# Shaping a minibinder against a MerR-like DNA binding protein

The starting design is a three-helix, 63-residue minibinder set against a MerR-like DNA binding protein from Desulfobotulus.

Target sequence: MQPLRIVSRELDIPVPTLHSWIRSGRLSSEKSPGGERLVSADEVRKLPRFLRRSAKPPIPDEDAADMREAMRLTGWQPTTINKKAVRNEIRSCITFGGRRLFSRQELLEIQQRQGKARERAKILHRGQKKCACCGRQPVAPGLRMLCRGCYLKGDERGEV

Starting binder: SLSYDDLAELAYDRLVREFGPERMALYQRIQDSGNPSNDDELRLMRLVNRKFDEFVDEFRAAQ

In silico complex, binder last:
Amino acid sequence: MQPLRIVSRELDIPVPTLHSWIRSGRLSSEKSPGGERLVSADEVRKLPRFLRRSAKPPIPDEDAADMREAMRLTGWQPTTINKKAVRNEIRSCITFGGRRLFSRQELLEIQQRQGKARERAKILHRGQKKCACCGRQPVAPGLRMLCRGCYLKGDERGEV
Amino acid sequence: SLSYDDLAELAYDRLVREFGPERMALYQRIQDSGNPSNDDELRLMRLVNRKFDEFVDEFRAAQ
Repeated sequence: MQPLRIVSRELDIPVPTLHSWIRSGRLSSEKSPGGERLVSADEVRKLPRFLRRSAKPPIPDEDAADMREAMRLTGWQPTTINKKAVRNEIRSCITFGGRRLFSRQELLEIQQRQGKARERAKILHRGQKKCACCGRQPVAPGLRMLCRGCYLKGDERGEV
Repeated sequence: SLSYDDLAELAYDRLVREFGPERMALYQRIQDSGNPSNDDELRLMRLVNRKFDEFVDEFRAAQ
């Protein structure tokens, strides 16, 4: 048996919502001798956690990550993560309390793809012959030492 | 000292005063259906939820 306050905090369901469900018979509760409403573990397991616009199937509790963890795993800012969630580019669920939760497994896969992309970019960069002047851009086709930008700057001054 | 349920009742009464009966009826419909119709309704839901928690904390701290 758990108090409504604890159920609300753990599932992110507002207390007024829980009270409304008790009044309608959607949620069964018992009053303690002190007048506090208590809900059984069986009733808690039956409660809806997410709004209808959430991912289907819902993200299971053991896979649920909050925004802070999503930021840590992806390196993205909250605005980027929210945009991707709204666009259905990543899976998310919205709680009755209004918080967005994400799939930890999906975020780890994204992190892994980012790591592979960075490693591939490093390999390609190491294999490219770089401009002797700027060191940043590849040597242009038909030029010996320079990227096109640096060649053109030198040509403008008569230095190539 | 007041029980959590007493604090929650005080907080709900303050929500009704602050948001008014029309917005609170809309909030309750959203939560009963689990289906906010647009971003403004989602924002209302989040705002009411946040204010409720703030009011509970205010009443708890005052006792």

Binder helix 1 lies against target Val15, Pro16 and the strand around Arg37. Helix 2 hydrogen-bonds to target Thr17 and Ser20, the following loop runs along target Leu51 to Arg53, and helix 3 reaches target Pro14 and Phe96 to Gly98. All structures and outcomes here are computational predictions, not experimental measurements. Each step is compared with the working design, the best so far.

## Across the helices and loop

What follows from changing binder aspartate 32 to methionine and proline 36 to tyrosine? The pair is expected to enhance affinity and enters the working design. Met32 trades a hydrogen bond to target Ser20 for packing on Ser20 and Trp21. Tyr36 extends proline's contact with target Leu51 to Arg52 and Arg53. Either gain in packing could be responsible.

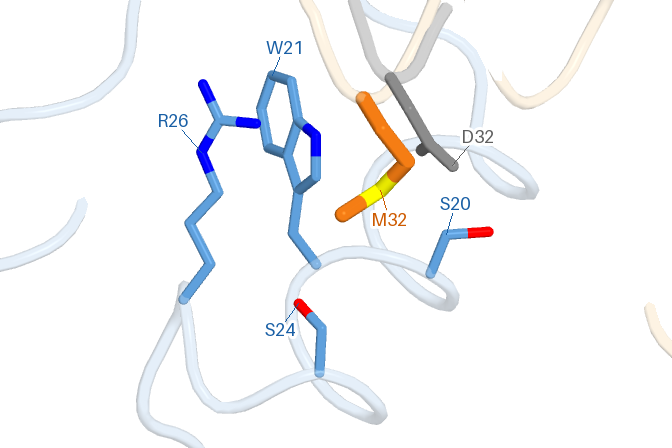
Aspartate 32 to methionine near target Ser20, Trp21 and Arg26, with the old side chain gray, the new one orange and target residues blue. Dashes in these pictures mark polar contacts in a single prediction; the discussion ignores those that don't recur across predictions.

How does the binder respond to aspartate 5 to tyrosine with glutamine 28 to valine? The calculation disfavors them. Hydrogen bonds to the target's Arg37 backbone and Ser20 vanish, and the binder adopts another pose, with Tyr5 on target Arg126 and Val28 on Gln128. The original polar residues may help fix its position.

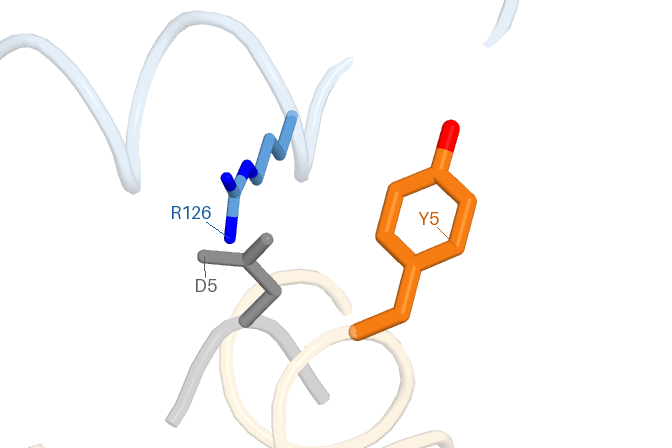
Aspartate 5 to tyrosine near target Arg126, with the old binder laid onto the new pose.

What about tyrosine 12 to phenylalanine with arginine 46 to histidine? These swaps are expected to reduce affinity. Phe12 adds target His19 and Arg23 to tyrosine's Pro16 contact. His46 avoids arginine's like-charge approach to target Arg100 but loses its hydrogen bond to the Gly98 backbone. Binder Asp5 also exchanges target Arg37 for His19, so the lost backbone bonds may outweigh the gains.

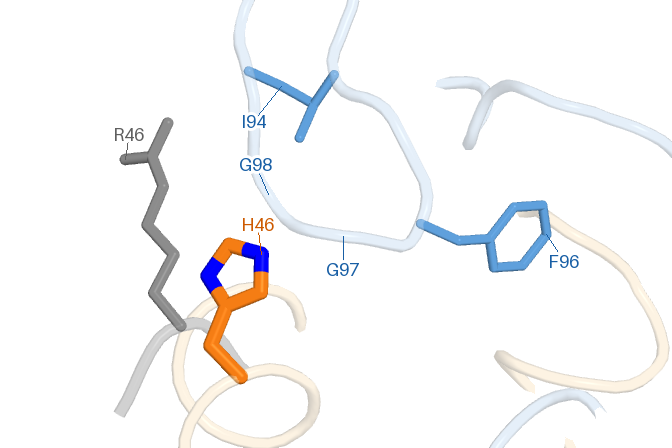
Arginine 46 to histidine near target Phe96, Gly97 and Gly98.

What does asparagine 49 to histidine do alone in helix 3? It is disfavored by the calculation. Histidine keeps the packing on target Pro14 and adds packing and a hydrogen bond at Gly97, so the contacts do not explain the result.

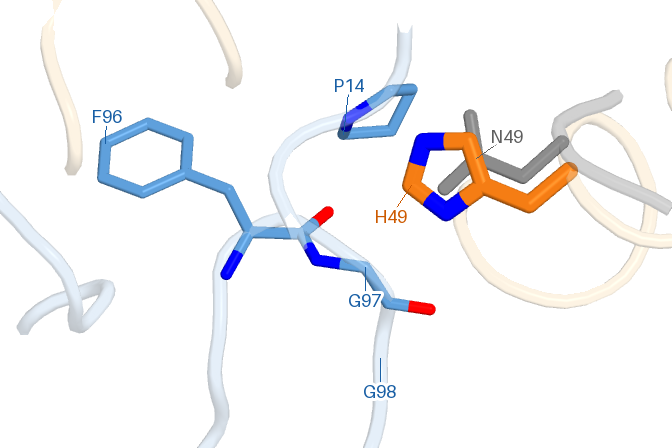
Asparagine 49 to histidine near target Pro14 and Gly97.

How do glutamine 31 to methionine and arginine 46 to glutamate fare? They are expected to reduce affinity sharply, and no reliable pose emerges. Binder Gln31 had packed on and hydrogen-bonded to target Thr17, while Arg46 had bonded to the target's Gly98 backbone. Neither replacement side chain can donate a hydrogen bond, a plausible cause.

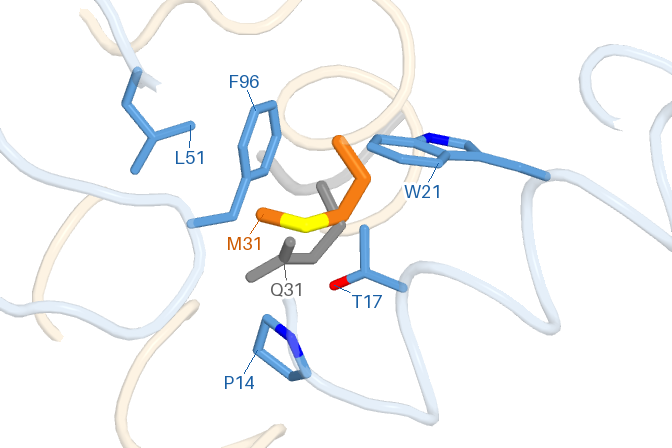
Glutamine 31 to methionine near target Thr17 and Trp21.

What happens with tyrosine 12 to phenylalanine and asparagine 49 to isoleucine? Predicted affinity is essentially unchanged, so the working design stays. Phe12 packs on target Pro16 as tyrosine did, and Ile49 adds target Gly97 to Pro14, while binder Ser37 loses its backbone bond to target Arg53. The hydroxyl of binder Tyr12 seems dispensable here.

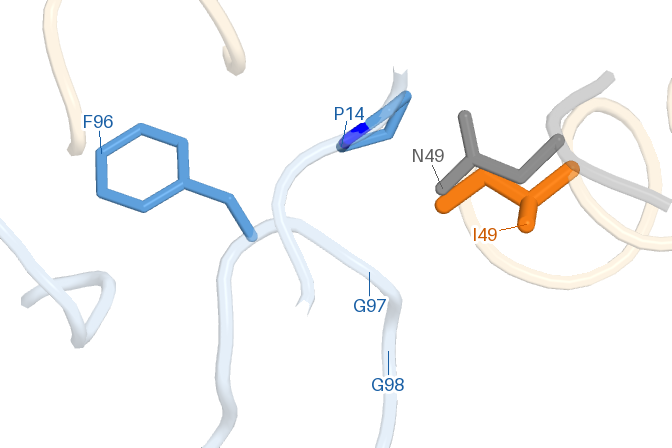
Asparagine 49 to isoleucine near target Pro14 and Gly97.

What comes of aspartate 5 to histidine with glutamine 28 to arginine? The calculation strongly disfavors the pair and cannot place the binder with confidence. The residues that bonded to target Arg37 and Ser20 are again replaced. Removing an acid and adding a base may also suit this arginine-rich surface poorly.

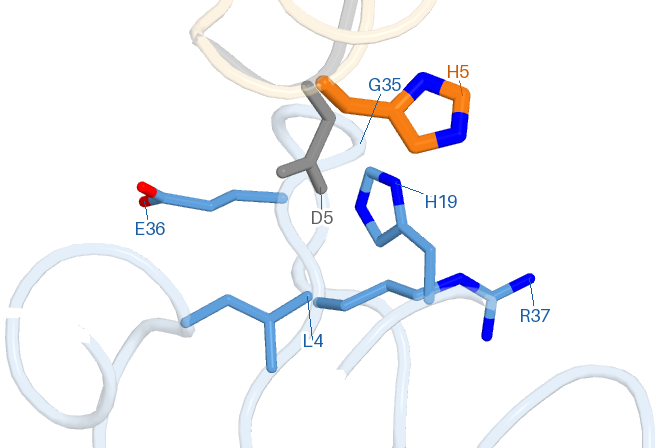
Aspartate 5 to histidine near target Glu36 and Arg37, with the variant laid onto the earlier pose.

## Position 32, the loop and their neighbors

How do tyrosine 12 to arginine and methionine 32 to phenylalanine compare with the working design? They are expected to reduce affinity. Binder Arg12 gives up target Pro16 and sits near Arg23, where repulsion is likely. Phe32 keeps target Trp21 but exchanges Ser20 for Ser24, and binder Gln28 loses its bond to target Ser20.

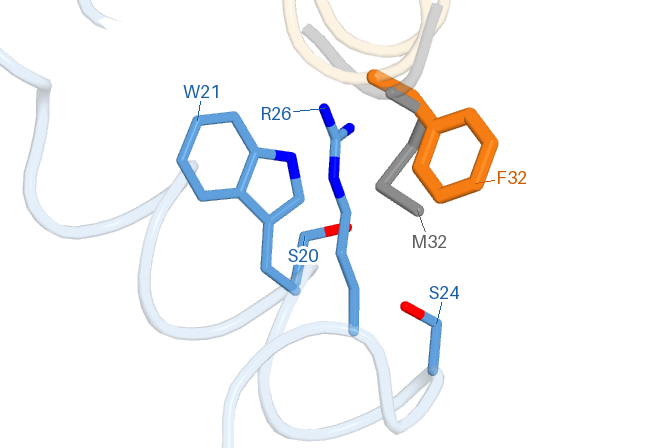
Methionine 32 to phenylalanine near target Ser20, Trp21 and Ser24.

What if the only swap is tyrosine 36 to proline, the starting residue? The calculation disfavors it. Proline retains target Leu51 but loses the packing on Arg52 and Arg53 and the backbone bond to Arg52. This isolates a benefit of tyrosine, probably from its broad ring and the backbone NH that proline lacks.

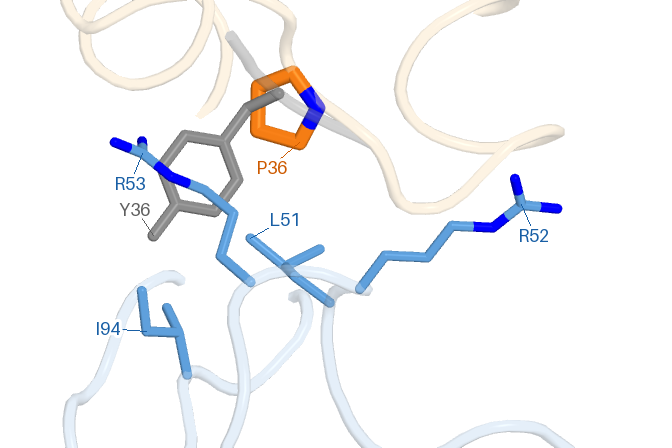
Tyrosine 36 to proline near target Leu51, Arg52 and Arg53.

What happens when valine 16 to isoleucine accompanies asparagine 49 to histidine? Together they are expected to enhance affinity, and both are kept. Ile16 just grazes target Arg23, where valine had no steady contact. His49 adds target Pro16 to Pro14 and hydrogen-bonds to Thr17 and the Phe96 backbone, while binder Asp6 gains a salt bridge to target Lys31. Since histidine alone was disfavored, isoleucine matters here, perhaps by adjusting how the helices sit.

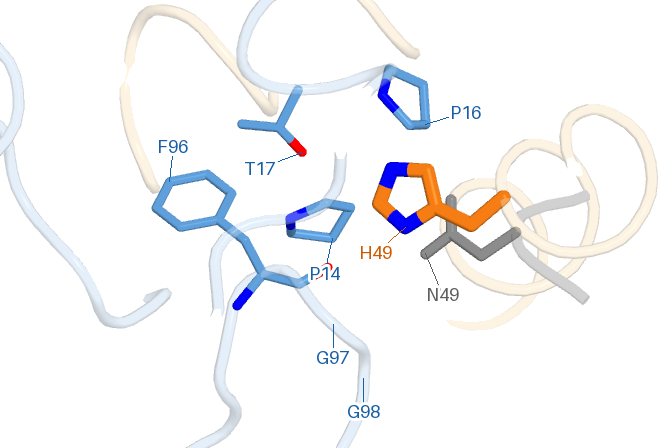
Asparagine 49 to histidine near target Pro14, Pro16, Thr17 and Phe96.

What is the effect of asparagine 35 to glycine in the loop? It is favored by the calculation and carried forward. Asparagine only brushed target Leu51 and Arg52, whereas binder Gly35 and Ser33 now bond to target Arg52 through their backbones. Glycine's flexibility may let the loop settle, although binder Tyr36 loses target Arg52 and binder Asp39 loses its salt bridge to target Arg53.

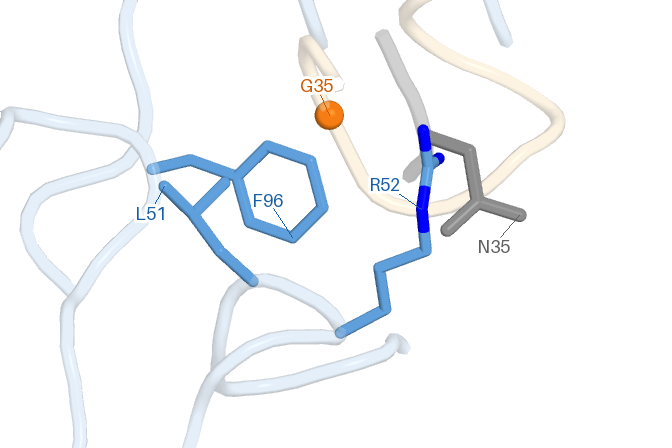
Asparagine 35 to glycine near target Leu51 and Arg52, with the old binder laid onto the new pose.

Where do glutamate 9 to arginine and glycine 35 to alanine lead? A large drop in affinity is expected. Binder Glu9 had salt bridges to target Lys31 and Arg37; arginine loses both and faces the like charge of target Arg23. Ala35 also forfeits the backbone bond to target Arg52. The charge reversal is a likely contributor, though it is not tested alone.

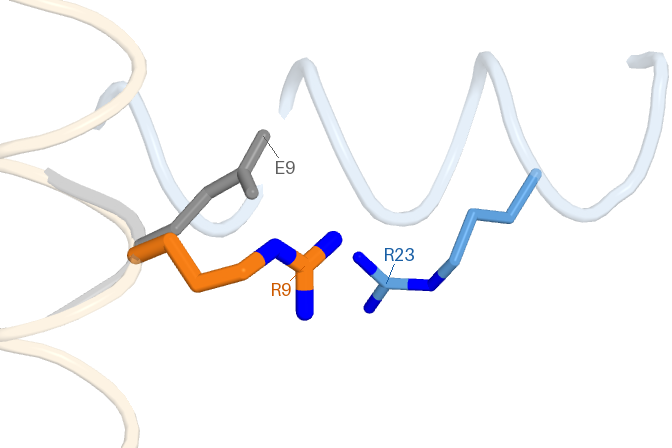
Glutamate 9 to arginine near target Arg23, with the old binder laid onto the new pose.

And glycine 35 to serine with glutamate 41 to aspartate? The calculation disfavors this step. Binder Ser35 bonds to target Ser54 instead of Arg52, and Asp41 loses glutamate's faint touch on target Arg52. Binder Tyr36 regains target Arg52, but binder Ser33 releases it. A side chain at position 35 may push the loop into a less suitable shape.

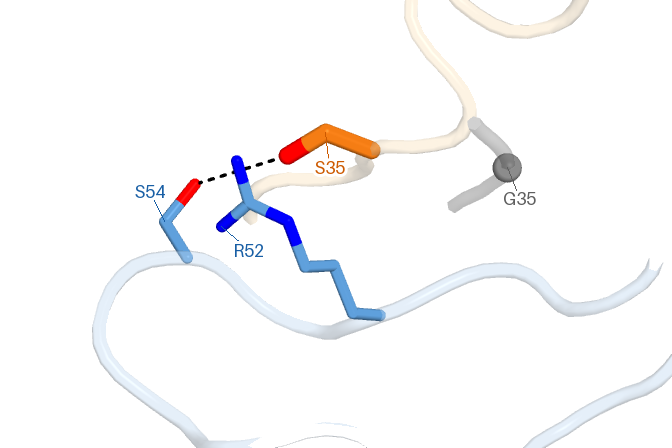
Glycine 35 to serine near target Arg52 and Ser54, with the old binder laid onto the new pose.

What results from methionine 32 to aspartate with methionine 45 to glutamine? The pair is expected to enhance affinity and joins the working design. Met32 had come to rest on target Ser24 and Arg26; aspartate hydrogen-bonds to the first and forms a salt bridge with the second. Gln45 skims target Phe96, where methionine had no steady contact. The salt bridge is a plausible cause, though the swaps are not separated.

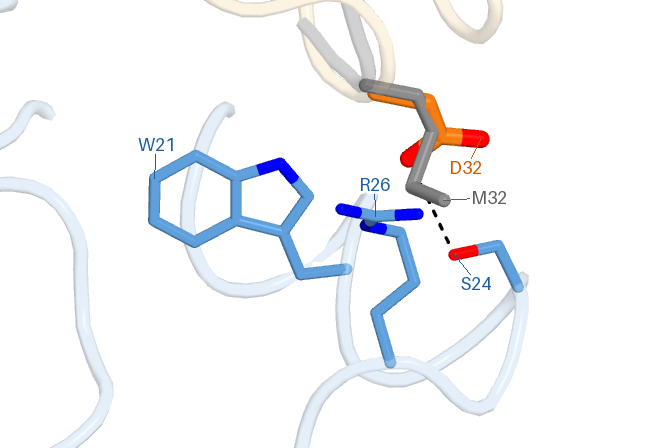
Methionine 32 to aspartate near target Ser24 and Arg26.

How does the calculation treat aspartate 32 to asparagine with serine 37 to proline? It disfavors them. Neutral Asn32 bonds to target Trp21 and Arg26 but gives up the salt bridge and the Ser24 bond. Binder Pro37 loses serine's backbone bond to target Arg53. Either loss could account for the result.

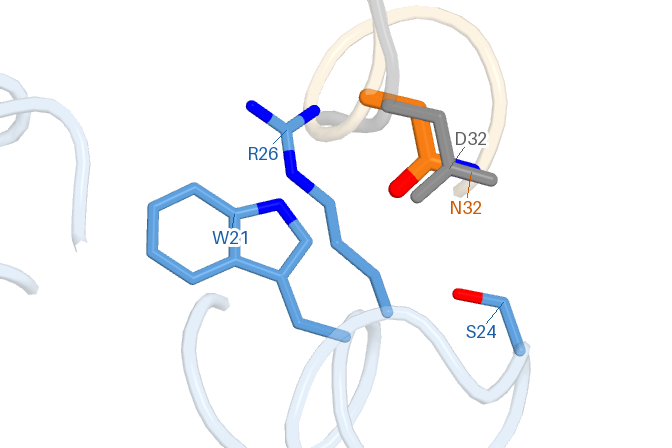
Aspartate 32 to asparagine near target Trp21, Ser24 and Arg26.

## The target helix around Pro16

What do tyrosine 27 to phenylalanine and phenylalanine 52 to tyrosine bring? They are expected to reduce affinity. Binder Phe27 packs on target Pro16 but lacks the hydroxyl that bonded to the Thr17 backbone. Binder Tyr52 keeps the same contacts with target Val15 and Pro16, which suggests the missing hydroxyl matters more.

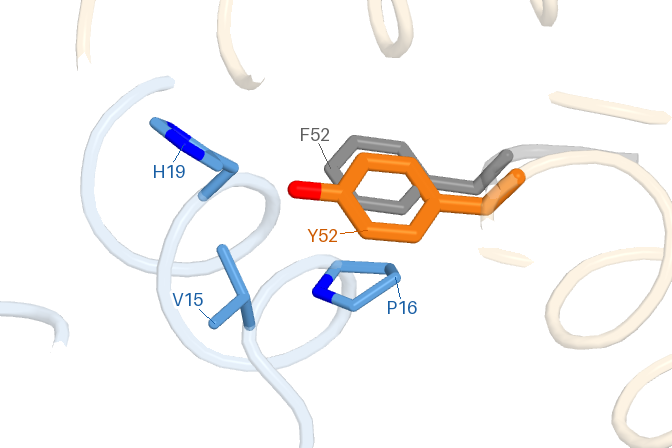
Phenylalanine 52 to tyrosine near target Val15 and Pro16.

What about tyrosine 12 to asparagine with glutamine 31 to phenylalanine? They are heavily disfavored by the calculation, leaving no dependable pose. Binder Tyr12 had covered target Pro16, His19, Ser20 and Arg23, while Gln31 bonded to target Thr17 and packed on Ser20 and Trp21. Asparagine is probably too small for the first role, and phenylalanine cannot supply the side-chain hydrogen bond.

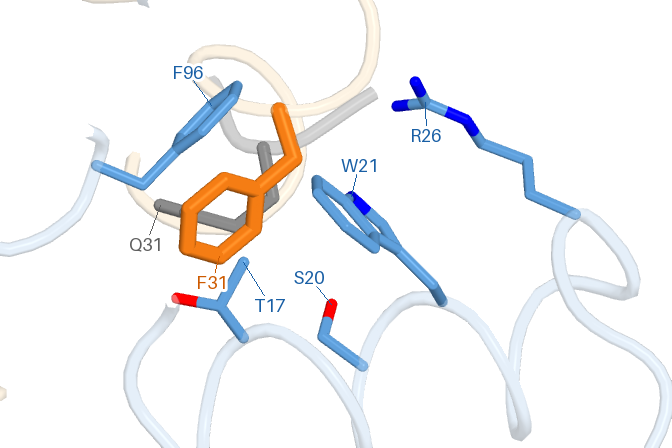
Glutamine 31 to phenylalanine near target Thr17, Ser20 and Trp21.

## What this target wants

The best design carries Ile16, Gly35, Tyr36, Gln45 and His49, with Asp32 restored. The calculation strongly favors it over the start and models its interface confidently.

Final binder: SLSYDDLAELAYDRLIREFGPERMALYQRIQDSGGYSNDDELRLQRLVHRKFDEFVDEFRAAQ

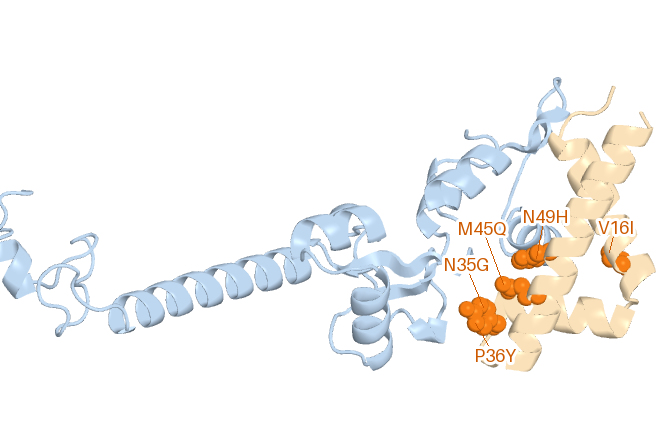
The final complex, with the target pale blue, the binder pale orange and side chains that differ from the start as orange spheres.

The predictions favor aromatic rings at binder positions 4, 12 and 52 over the target helix bearing Val15 and Pro16. Binder Tyr27, Gln28 and Gln31 supply hydrogen bonds to target Thr17 and Ser20, and Asp5 bonds to the target's Arg37 backbone. Acids at binder positions 6, 9, 13 and 32 meet target Lys31, Arg37, Arg23 and Arg26. Along target Leu51 to Arg53, the favored loop has flexible Gly35, broad Tyr36 and backbone-bonding Ser37. Binder His49, on target Pro14 and Pro16, is favored when paired with Ile16.

The predictions argue against positive charge near target Arg23, side chains at binder position 35, proline at 36 or 37, and removing the hydrogen-bonding groups at 5, 27, 28, 31 or 46. Most of these cautions rest on paired swaps, so the share of each position remains uncertain.